User: A phenylalanine sits on a helix of the Bacteroidota ribonuclease P protein component, in a site otherwise rich in arginine and lysine. I have a three-helix minibinder against that site.

Target: MRQFSFPSTEHLKLRNRVDHLFANGDRIKEGPLRVLWIASPWPLKRGVQILFNAPKRHFKLAVRRNRIKRVLREAWRLERGDFPDAEKPILMAVLHQGSDRISLDEARQSLRQVLVCIAEDRAKT

Starting binder: MTEREELERQREELGPKSLGRIRARAEAKGASAEQIAEARRDFLDWHEGLNDDEARELIRSDQQ

A model of the two together, with the target as the first chain:
Amino acid sequence: MRQFSFPSTEHLKLRNRVDHLFANGDRIKEGPLRVLWIASPWPLKRGVQILFNAPKRHFKLAVRRNRIKRVLREAWRLERGDFPDAEKPILMAVLHQGSDRISLDEARQSLRQVLVCIAEDRAKT
Amino acid sequence: MTEREELERQREELGPKSLGRIRARAEAKGASAEQIAEARRDFLDWHEGLNDDEARELIRSDQQ
Repeated sequence: MRQFSFPSTEHLKLRNRVDHLFANGDRIKEGPLRVLWIASPWPLKRGVQILFNAPKRHFKLAVRRNRIKRVLREAWRLERGDFPDAEKPILMAVLHQGSDRISLDEARQSLRQVLVCIAEDRAKT
Repeated sequence: MTEREELERQREELGPKSLGRIRARAEAKGASAEQIAEARRDFLDWHEGLNDDEARELIRSDQQ
């Protein structure tokens, strides 16, 4: 396999950081995606820690949830470009809020708009 | 108790701890009752959607 992986150092998984994001993060809705984000109070070598979710309340089978998460991760890989910046680290959560599966193209379009929104917000400070 | 049953028990223990911290942190920043309910739903959507591998990783990282 010679595709770039989603490295574990970009995974948002430390409980204290997750709790911080859910408590304090800003929310953006784009299409079926609900995205939380916040400036990270912790240094992040890769500029971002991010998690992806497909809720059990809409998708009862674990294989379906894993497939959706994989689509969201691939969309992030394709859209993130130079957005991650270690000088301005952020925490993100990408939550699929729709009841239907999401295509790669739909996920990419929604994430592209989310990243524009975040970049505009950060430029205001 | 099987390994799967223990995993599910540990997940059920960690959820309420996070919800307590989320409420406390949101209240400290002046969040409304509606914002706290929103944060709770967002967290549960994530936490309840974890697969077994993700849950094990989360439990491991919480013990560090």

Expert: That is the target's Phe22, which meets the binder's first two helices. Every structure and binding outcome here is computed by a predictive model, not measured.

User: In the binder's first helix, Arg21 forms a salt bridge with target Asp19, while Arg25 hydrogen-bonds to Asn16 and rests on Ala23. How does Arg21Leu/Arg25Pro rate?

Expert: Very harmful to predicted binding. Leu21 touches Asp19 without pairing with its charge, and Pro25 makes no lasting contact. Proline lacks a backbone amide hydrogen, so it may also disturb the helix.

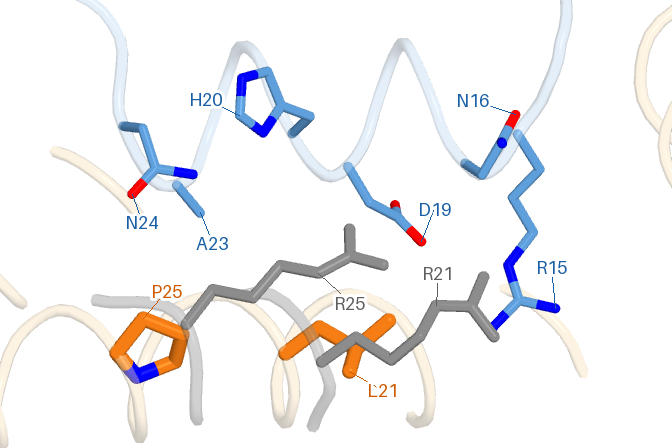
Arg21Leu/Arg25Pro near target Arg15, Asn16, Asp19 and Ala23, with old side chains gray, new ones orange and target residues blue. Throughout, dashed lines are the polar contacts of just the one model drawn; the description keeps to bonds found in a majority of the models.

User: Binder Gly15 has no stable contact, and Glu38, in the second helix, pairs with target Arg34. Does Gly15Leu/Glu38Arg enhance binding?

Expert: No, predicted binding is about the same, so the starting design remains the current lead. Leu15 stays clear of the target. Arg38 loses the salt bridge and lies near target Arg27 and Arg34, yet the like charges are tolerated, suggesting that this pairing is dispensable.

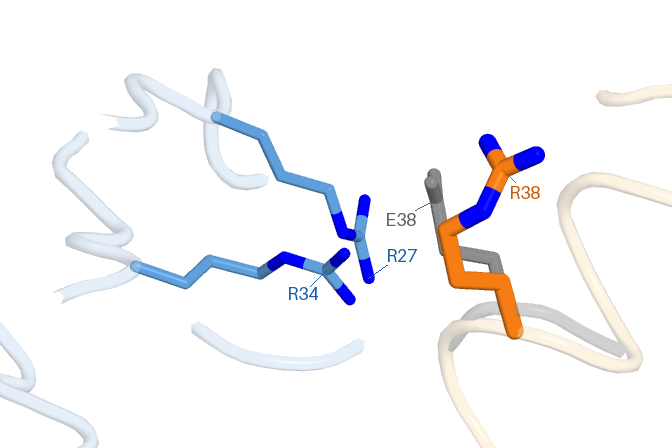
Glu38Arg with target Arg27 and Arg34.

User: Binder Asp45 pairs with target Arg57, hydrogen-bonds to Asn53 and Gln97, and touches Pro55. Asp62, in the third helix, lies against target Arg15. Would Asp45Ile/Asp62Glu impair recognition?

Expert: Yes, severely, by prediction, and the model cannot place the variant reliably. Isoleucine has no polar group for Arg57 or Gln97, but either mutation could be responsible.

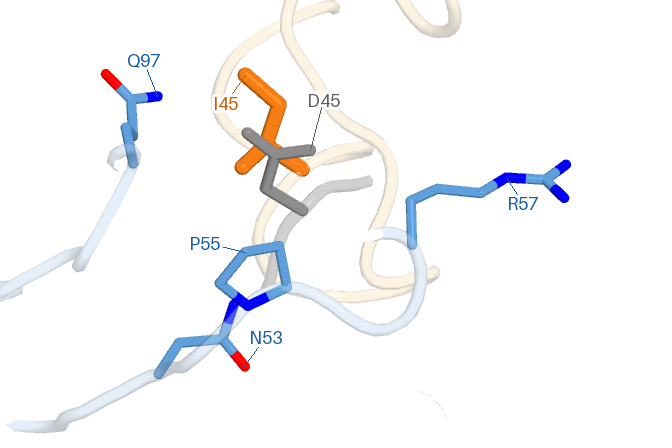
Asp45Ile with target Asn53, Pro55, Arg57 and Gln97.

User: Binder Leu14 contacts target Arg15. Asp42 forms salt bridges with target Arg27 and Arg34 and touches Phe22, Leu36 and Leu95. What is expected of Leu14Val/Asp42Lys?

Expert: Binding is likely far weaker than the current lead's, with no trustworthy arrangement of the complex. A positive charge beside two arginines is a plausible cause, though valine also suits helices less well than leucine.

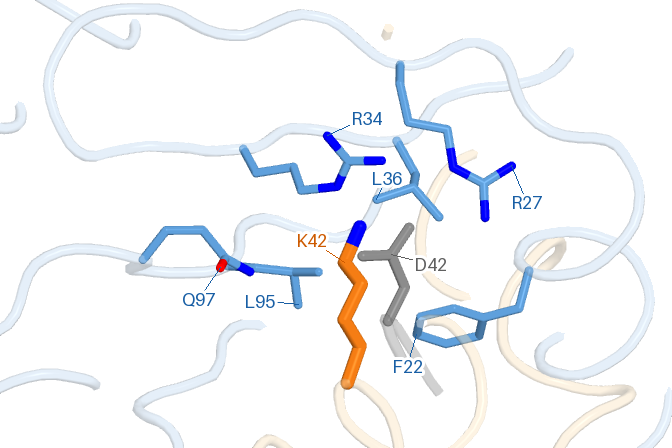
Asp42Lys, overlaid on the earlier design's pose, with target Phe22, Arg27 and Arg34.

User: How would you rate Arg25Met/Asp45Asn? Binder Arg25 still bonds to target Asn16, and Asp45 to Asn53, Arg57 and Gln97.

Expert: Beneficial in the prediction, and it becomes the current lead. Met25 lies along target Asp19, His20 and Ala23. Asn45 keeps the backbone bond to Asn53 and trades the Arg57 salt bridge for a hydrogen bond. Methionine's flexible, nonpolar chain may fit the target helix well, though the two contributions cannot be separated.

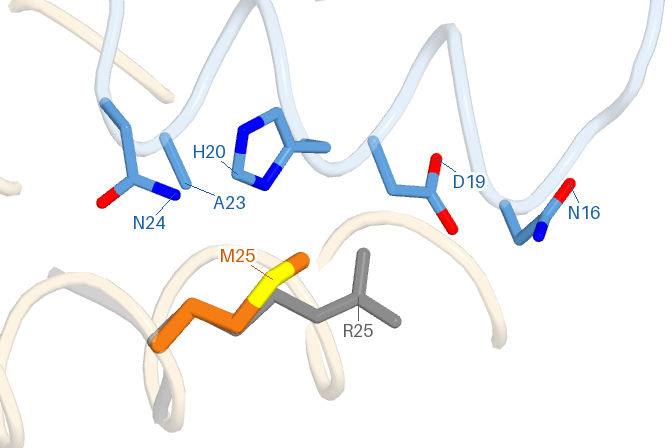
Arg25Met with target Asn16, Asp19, His20 and Ala23.

User: In the first helix, binder Ser18 hydrogen-bonds to target Asp19, and Ala26 only grazes Ala23. Does Ser18Met/Ala26Met strengthen binding?

Expert: Yes, it is predicted to, and both mutations join the current lead. Met18 reaches target Arg15, Val18 and Asp19, Met26 settles on Ala23, and binder Lys29 gains a hydrogen bond to Asn24. Covering more of this target helix probably outweighs losing the serine's bond.

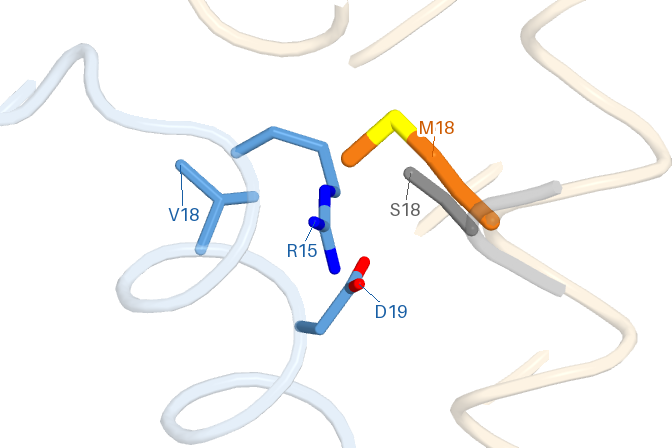
Ser18Met with target Arg15, Val18 and Asp19.

User: Binder Asn45 bonds to target Asn53 and Arg57, and Leu58 leans on Arg15. Is it true that Asn45Lys/Leu58Met would impair recognition?

Expert: True, predicted recognition drops sharply, and no dependable pose emerges. Lysine would bring a positive charge toward Arg57, which seems a likelier problem than the mild change at 58.

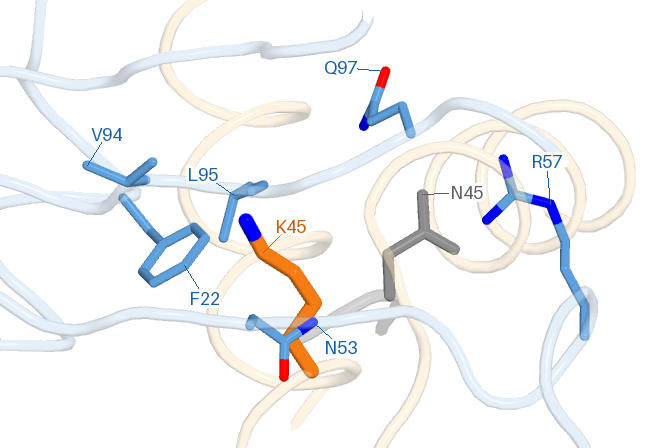
Asn45Lys, overlaid on the earlier design's pose, with target Asn53, Arg57 and Gln97.

User: Binder Ala39 brushes target Phe22 and Arg27. Ser61 touches target Leu14 and hydrogen-bonds to the backbone of Arg15. How should Ala39Leu/Ser61Asp compare with the current lead?

Expert: It likely binds less well. Leu39 packs against Phe22 and Asp61 keeps both of serine's contacts. Binder Met18 loses touch with Asp19, but other contacts appear, so the interface offers no clear explanation.

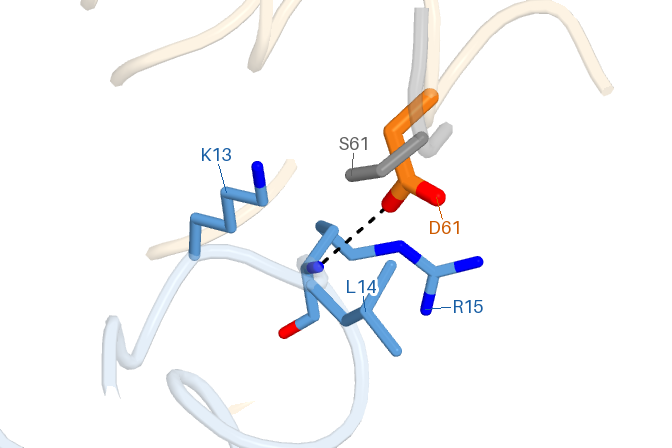
Ser61Asp with target Lys13, Leu14 and Arg15.

User: Leu50, in a binder loop, skims target Lys69, and Glu54, in the third helix, forms a salt bridge with it. What is the verdict on Leu50Gln/Glu54Ile?

Expert: Most likely very harmful to binding. Gln50 remains peripheral, and Ile54 hardly reaches Lys69. The lost charge pair may explain it, although replacing Leu50 could also unsettle the binder's own packing.

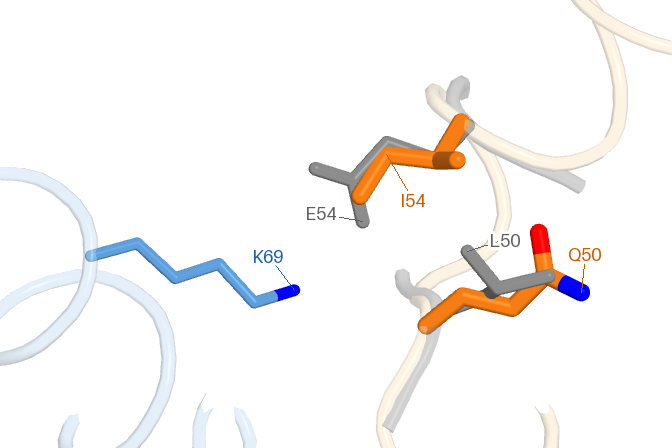
Leu50Gln/Glu54Ile with target Lys69.

User: Binder Trp46 sits against target Val18, Phe22, Leu51 and Asn53, whereas Glu12 and His47 make no steady contact. Does Glu12Arg/Trp46Phe/His47Phe enhance binding?

Expert: Yes, predicted binding improves, making this the current lead. Phe46 keeps tryptophan's partners and adds a backbone hydrogen bond to Asn53, while binder Asn45 loses its bond there and Arg21 loses its salt bridge to Asp19. The smaller ring may fit this hydrophobic patch better, but Arg12 and Phe47, though off the interface, could help indirectly.

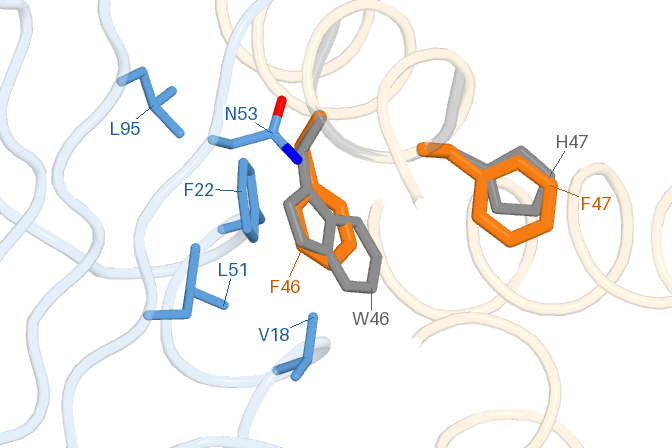
Trp46Phe/His47Phe with target Val18, Phe22, Leu51 and Asn53.

User: Binder Asp42 pairs with target Arg27 and Arg34, and Gly49 bonds to Lys69 through its backbone. Would recognition suffer with Asp42Gln/Gly49Trp?

Expert: Yes, it is predicted to suffer greatly. Gln42 hydrogen-bonds to Arg27, but both salt bridges vanish. Trp49 spreads over target Asn53, Ala62, Arg65, Asn66 and Lys69, while the glycine's bond and binder Asn51's bond to Asn66 disappear. The added surface apparently cannot repay those polar losses.

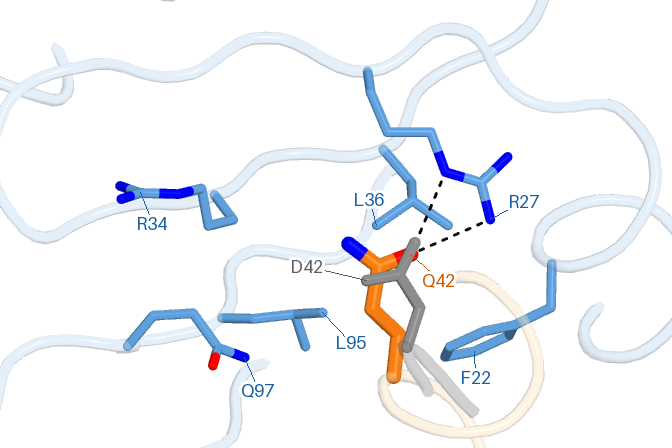
Asp42Gln with target Phe22, Arg27, Arg34 and Leu95.

User: Binder Lys29 hydrogen-bonds to target Asn24, and Phe46 covers the patch around Val18, Phe22 and Leu51. What is the outlook for Lys29Asp/Phe46Gln?

Expert: Expected binding falls far below the current lead's, and the binder's position becomes uncertain. Polar glutamine is probably a poor substitute for a ring on this greasy surface, though the charge reversal at 29 may contribute.

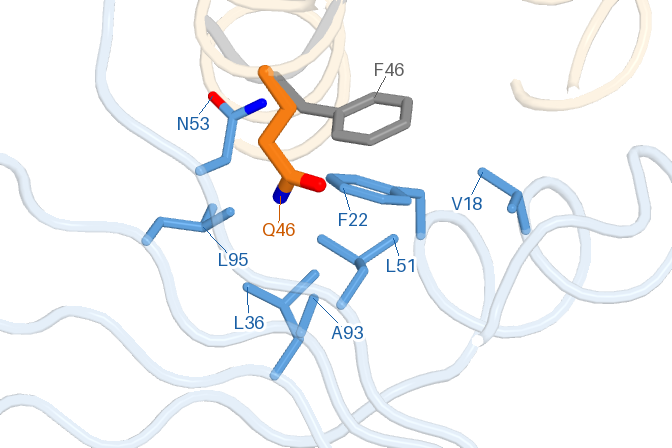
Phe46Gln, overlaid on the earlier design's pose, with target Val18, Phe22, Leu51 and Asn53.

User: How does Lys29Arg/Asp42Asn/Ser61Ala rate? Binder Lys29 contacts target Asn24, Asp42 the two arginines and Phe22, and Ser61 Leu14 and Arg15.

Expert: Harmful to binding, most likely. Arg29 keeps the Asn24 bond and adds one to Ala23's backbone, and Ala61 bonds to Arg15 backbone to backbone. Asn42 retains only Phe22. Since asparagine is nearly aspartate's shape, the missing charge is the main suspect.

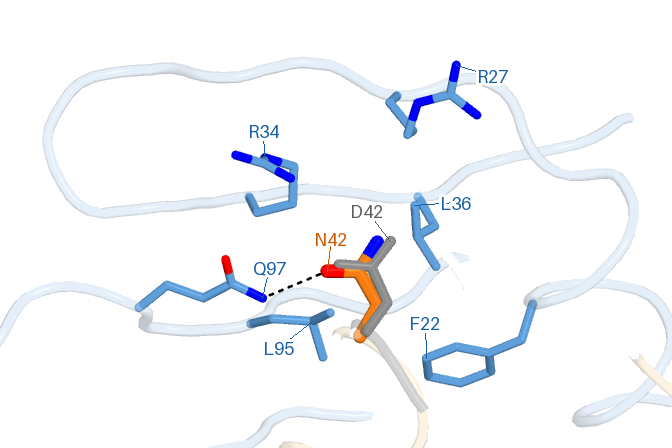
Asp42Asn with target Phe22, Arg27 and Arg34.

User: Binder Arg21 now rests on target Asp19 and the like-charged Arg15, while Leu50 just brushes Asn53 and Lys69. Does Arg21Tyr/Leu50Lys improve binding?

Expert: No, predicted binding is much reduced, and the model finds no convincing placement. Tyrosine might crowd the interface, or lysine might be repelled by Lys69, but no reliable contacts are available to decide.

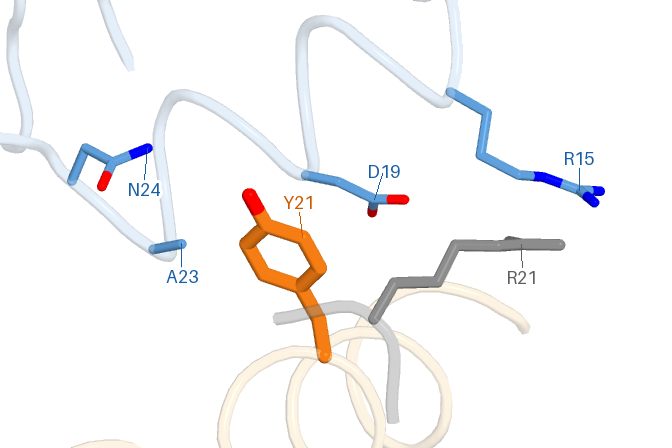
Arg21Tyr with target Arg15, Asp19, Ala23 and Asn24.

User: Take that same Arg21, against target Arg15 and Asp19, and the binder's loop residue Asn51, which hydrogen-bonds to Asn66. Would Arg21Ile/Asn51Asp impair recognition?

Expert: No, predicted recognition holds steady, and the current lead stays. Ile21 touches Asp19, and Asp51 only grazes Asn66 and Lys69. Neither original side chain seems essential, which hints that proline was the greater liability in Arg21Leu/Arg25Pro.

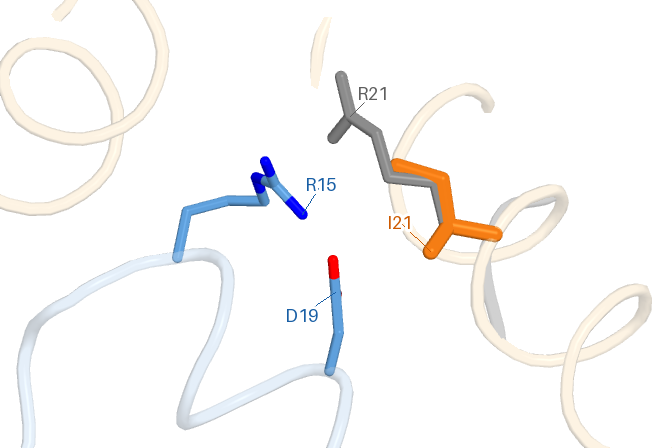
Arg21Ile with target Arg15 and Asp19.

User: What is expected of Asp42Ile/Leu50Glu, given binder Asp42's salt bridges to target Arg27 and Arg34, and Leu50's faint contact with Asn53 and Lys69?

Expert: Likely weaker binding than the current lead's. Ile42 touches Phe22 but neither arginine, and Glu50 forms no salt bridge with Lys69. This again suggests that 42 needs its charge, although every variant replacing Leu50 also fares worse.

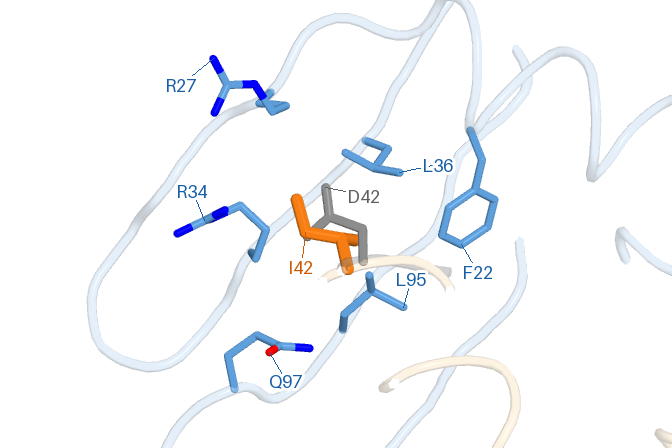
Asp42Ile with target Phe22, Arg27 and Arg34.

User: Binder Phe46 contacts target Val18, Phe22, Leu51 and Asn53, and Ser61 contacts Leu14 and Arg15. How would you judge Phe46Tyr/Ser61Gln?

Expert: Most likely neutral for binding, so it is not adopted. Tyr46 reproduces phenylalanine's contacts, suggesting that the ring matters and a hydroxyl is tolerated. Gln61 bonds to the backbone of target Lys13 and Arg15, while binder Asp62 stops packing against Arg15.

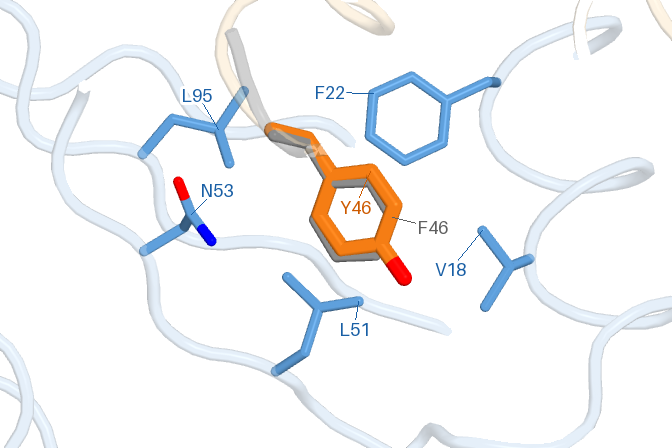
Phe46Tyr with target Val18, Phe22, Leu51 and Asn53.

User: Binder Glu48 lightly touches target Lys56, and Asp62 now forms a salt bridge with Arg15. Does Glu48Tyr/Asp62Glu enhance binding?

Expert: No, predicted binding falls steeply, with no credible pose. Both variants containing Asp62Glu behave this way, so side-chain length may matter there, but that mutation never appears alone.

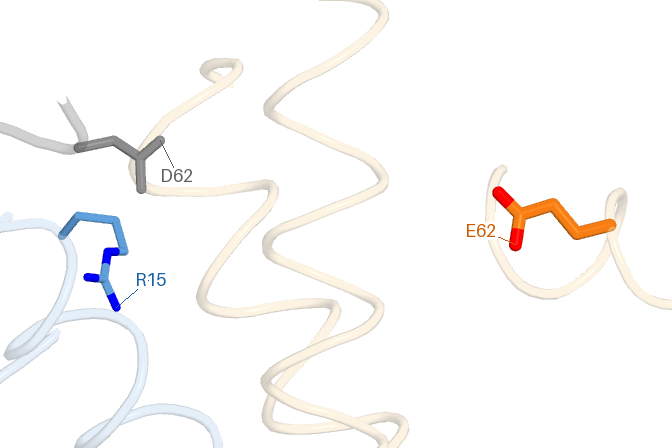
Asp62Glu, overlaid on the earlier design's pose, with target Arg15.

User: Which design comes out best overall?

Expert: The one carrying Glu12Arg/Ser18Met/Arg25Met/Ala26Met/Asp45Asn/Trp46Phe/His47Phe. It is predicted to bind far better than the start, with a confidently modelled interface.

Final binder: MTEREELERQRRELGPKMLGRIRAMMEAKGASAEQIAEARRDFLNFFEGLNDDEARELIRSDQQ

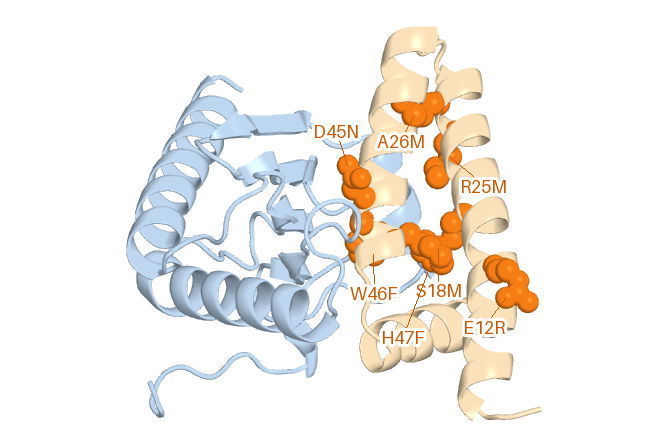
The whole final complex, with the target pale blue, the binder pale orange and side chains that differ from the start as orange spheres.

User: What does this target want from a binder?

Expert: The predictions favor a nonpolar center bordered by acids, though mutations come in groups and individual roles remain inferences. At the center, binder position 46 suits phenylalanine or tyrosine against target Val18, Phe22 and Leu51, with Phe43 alongside. Binder Met18, Ile22, Met25 and Met26 cover the target helix from Arg15 to Ala23.

Around them, the predictions favor binder Asp42 for target Arg27 and Arg34, Glu54 for Lys69, and Asp62 for Arg15, along with asparagine at 45 and the loop-side pair Gly49 and Leu50. Binder positions 21, 38 and 51 look more forgiving. The changes to avoid are neutral or positive residues at 42, lysine or isoleucine at 45, glutamine at 46, bulk at 49, proline within the first helix and, tentatively, glutamate at 62.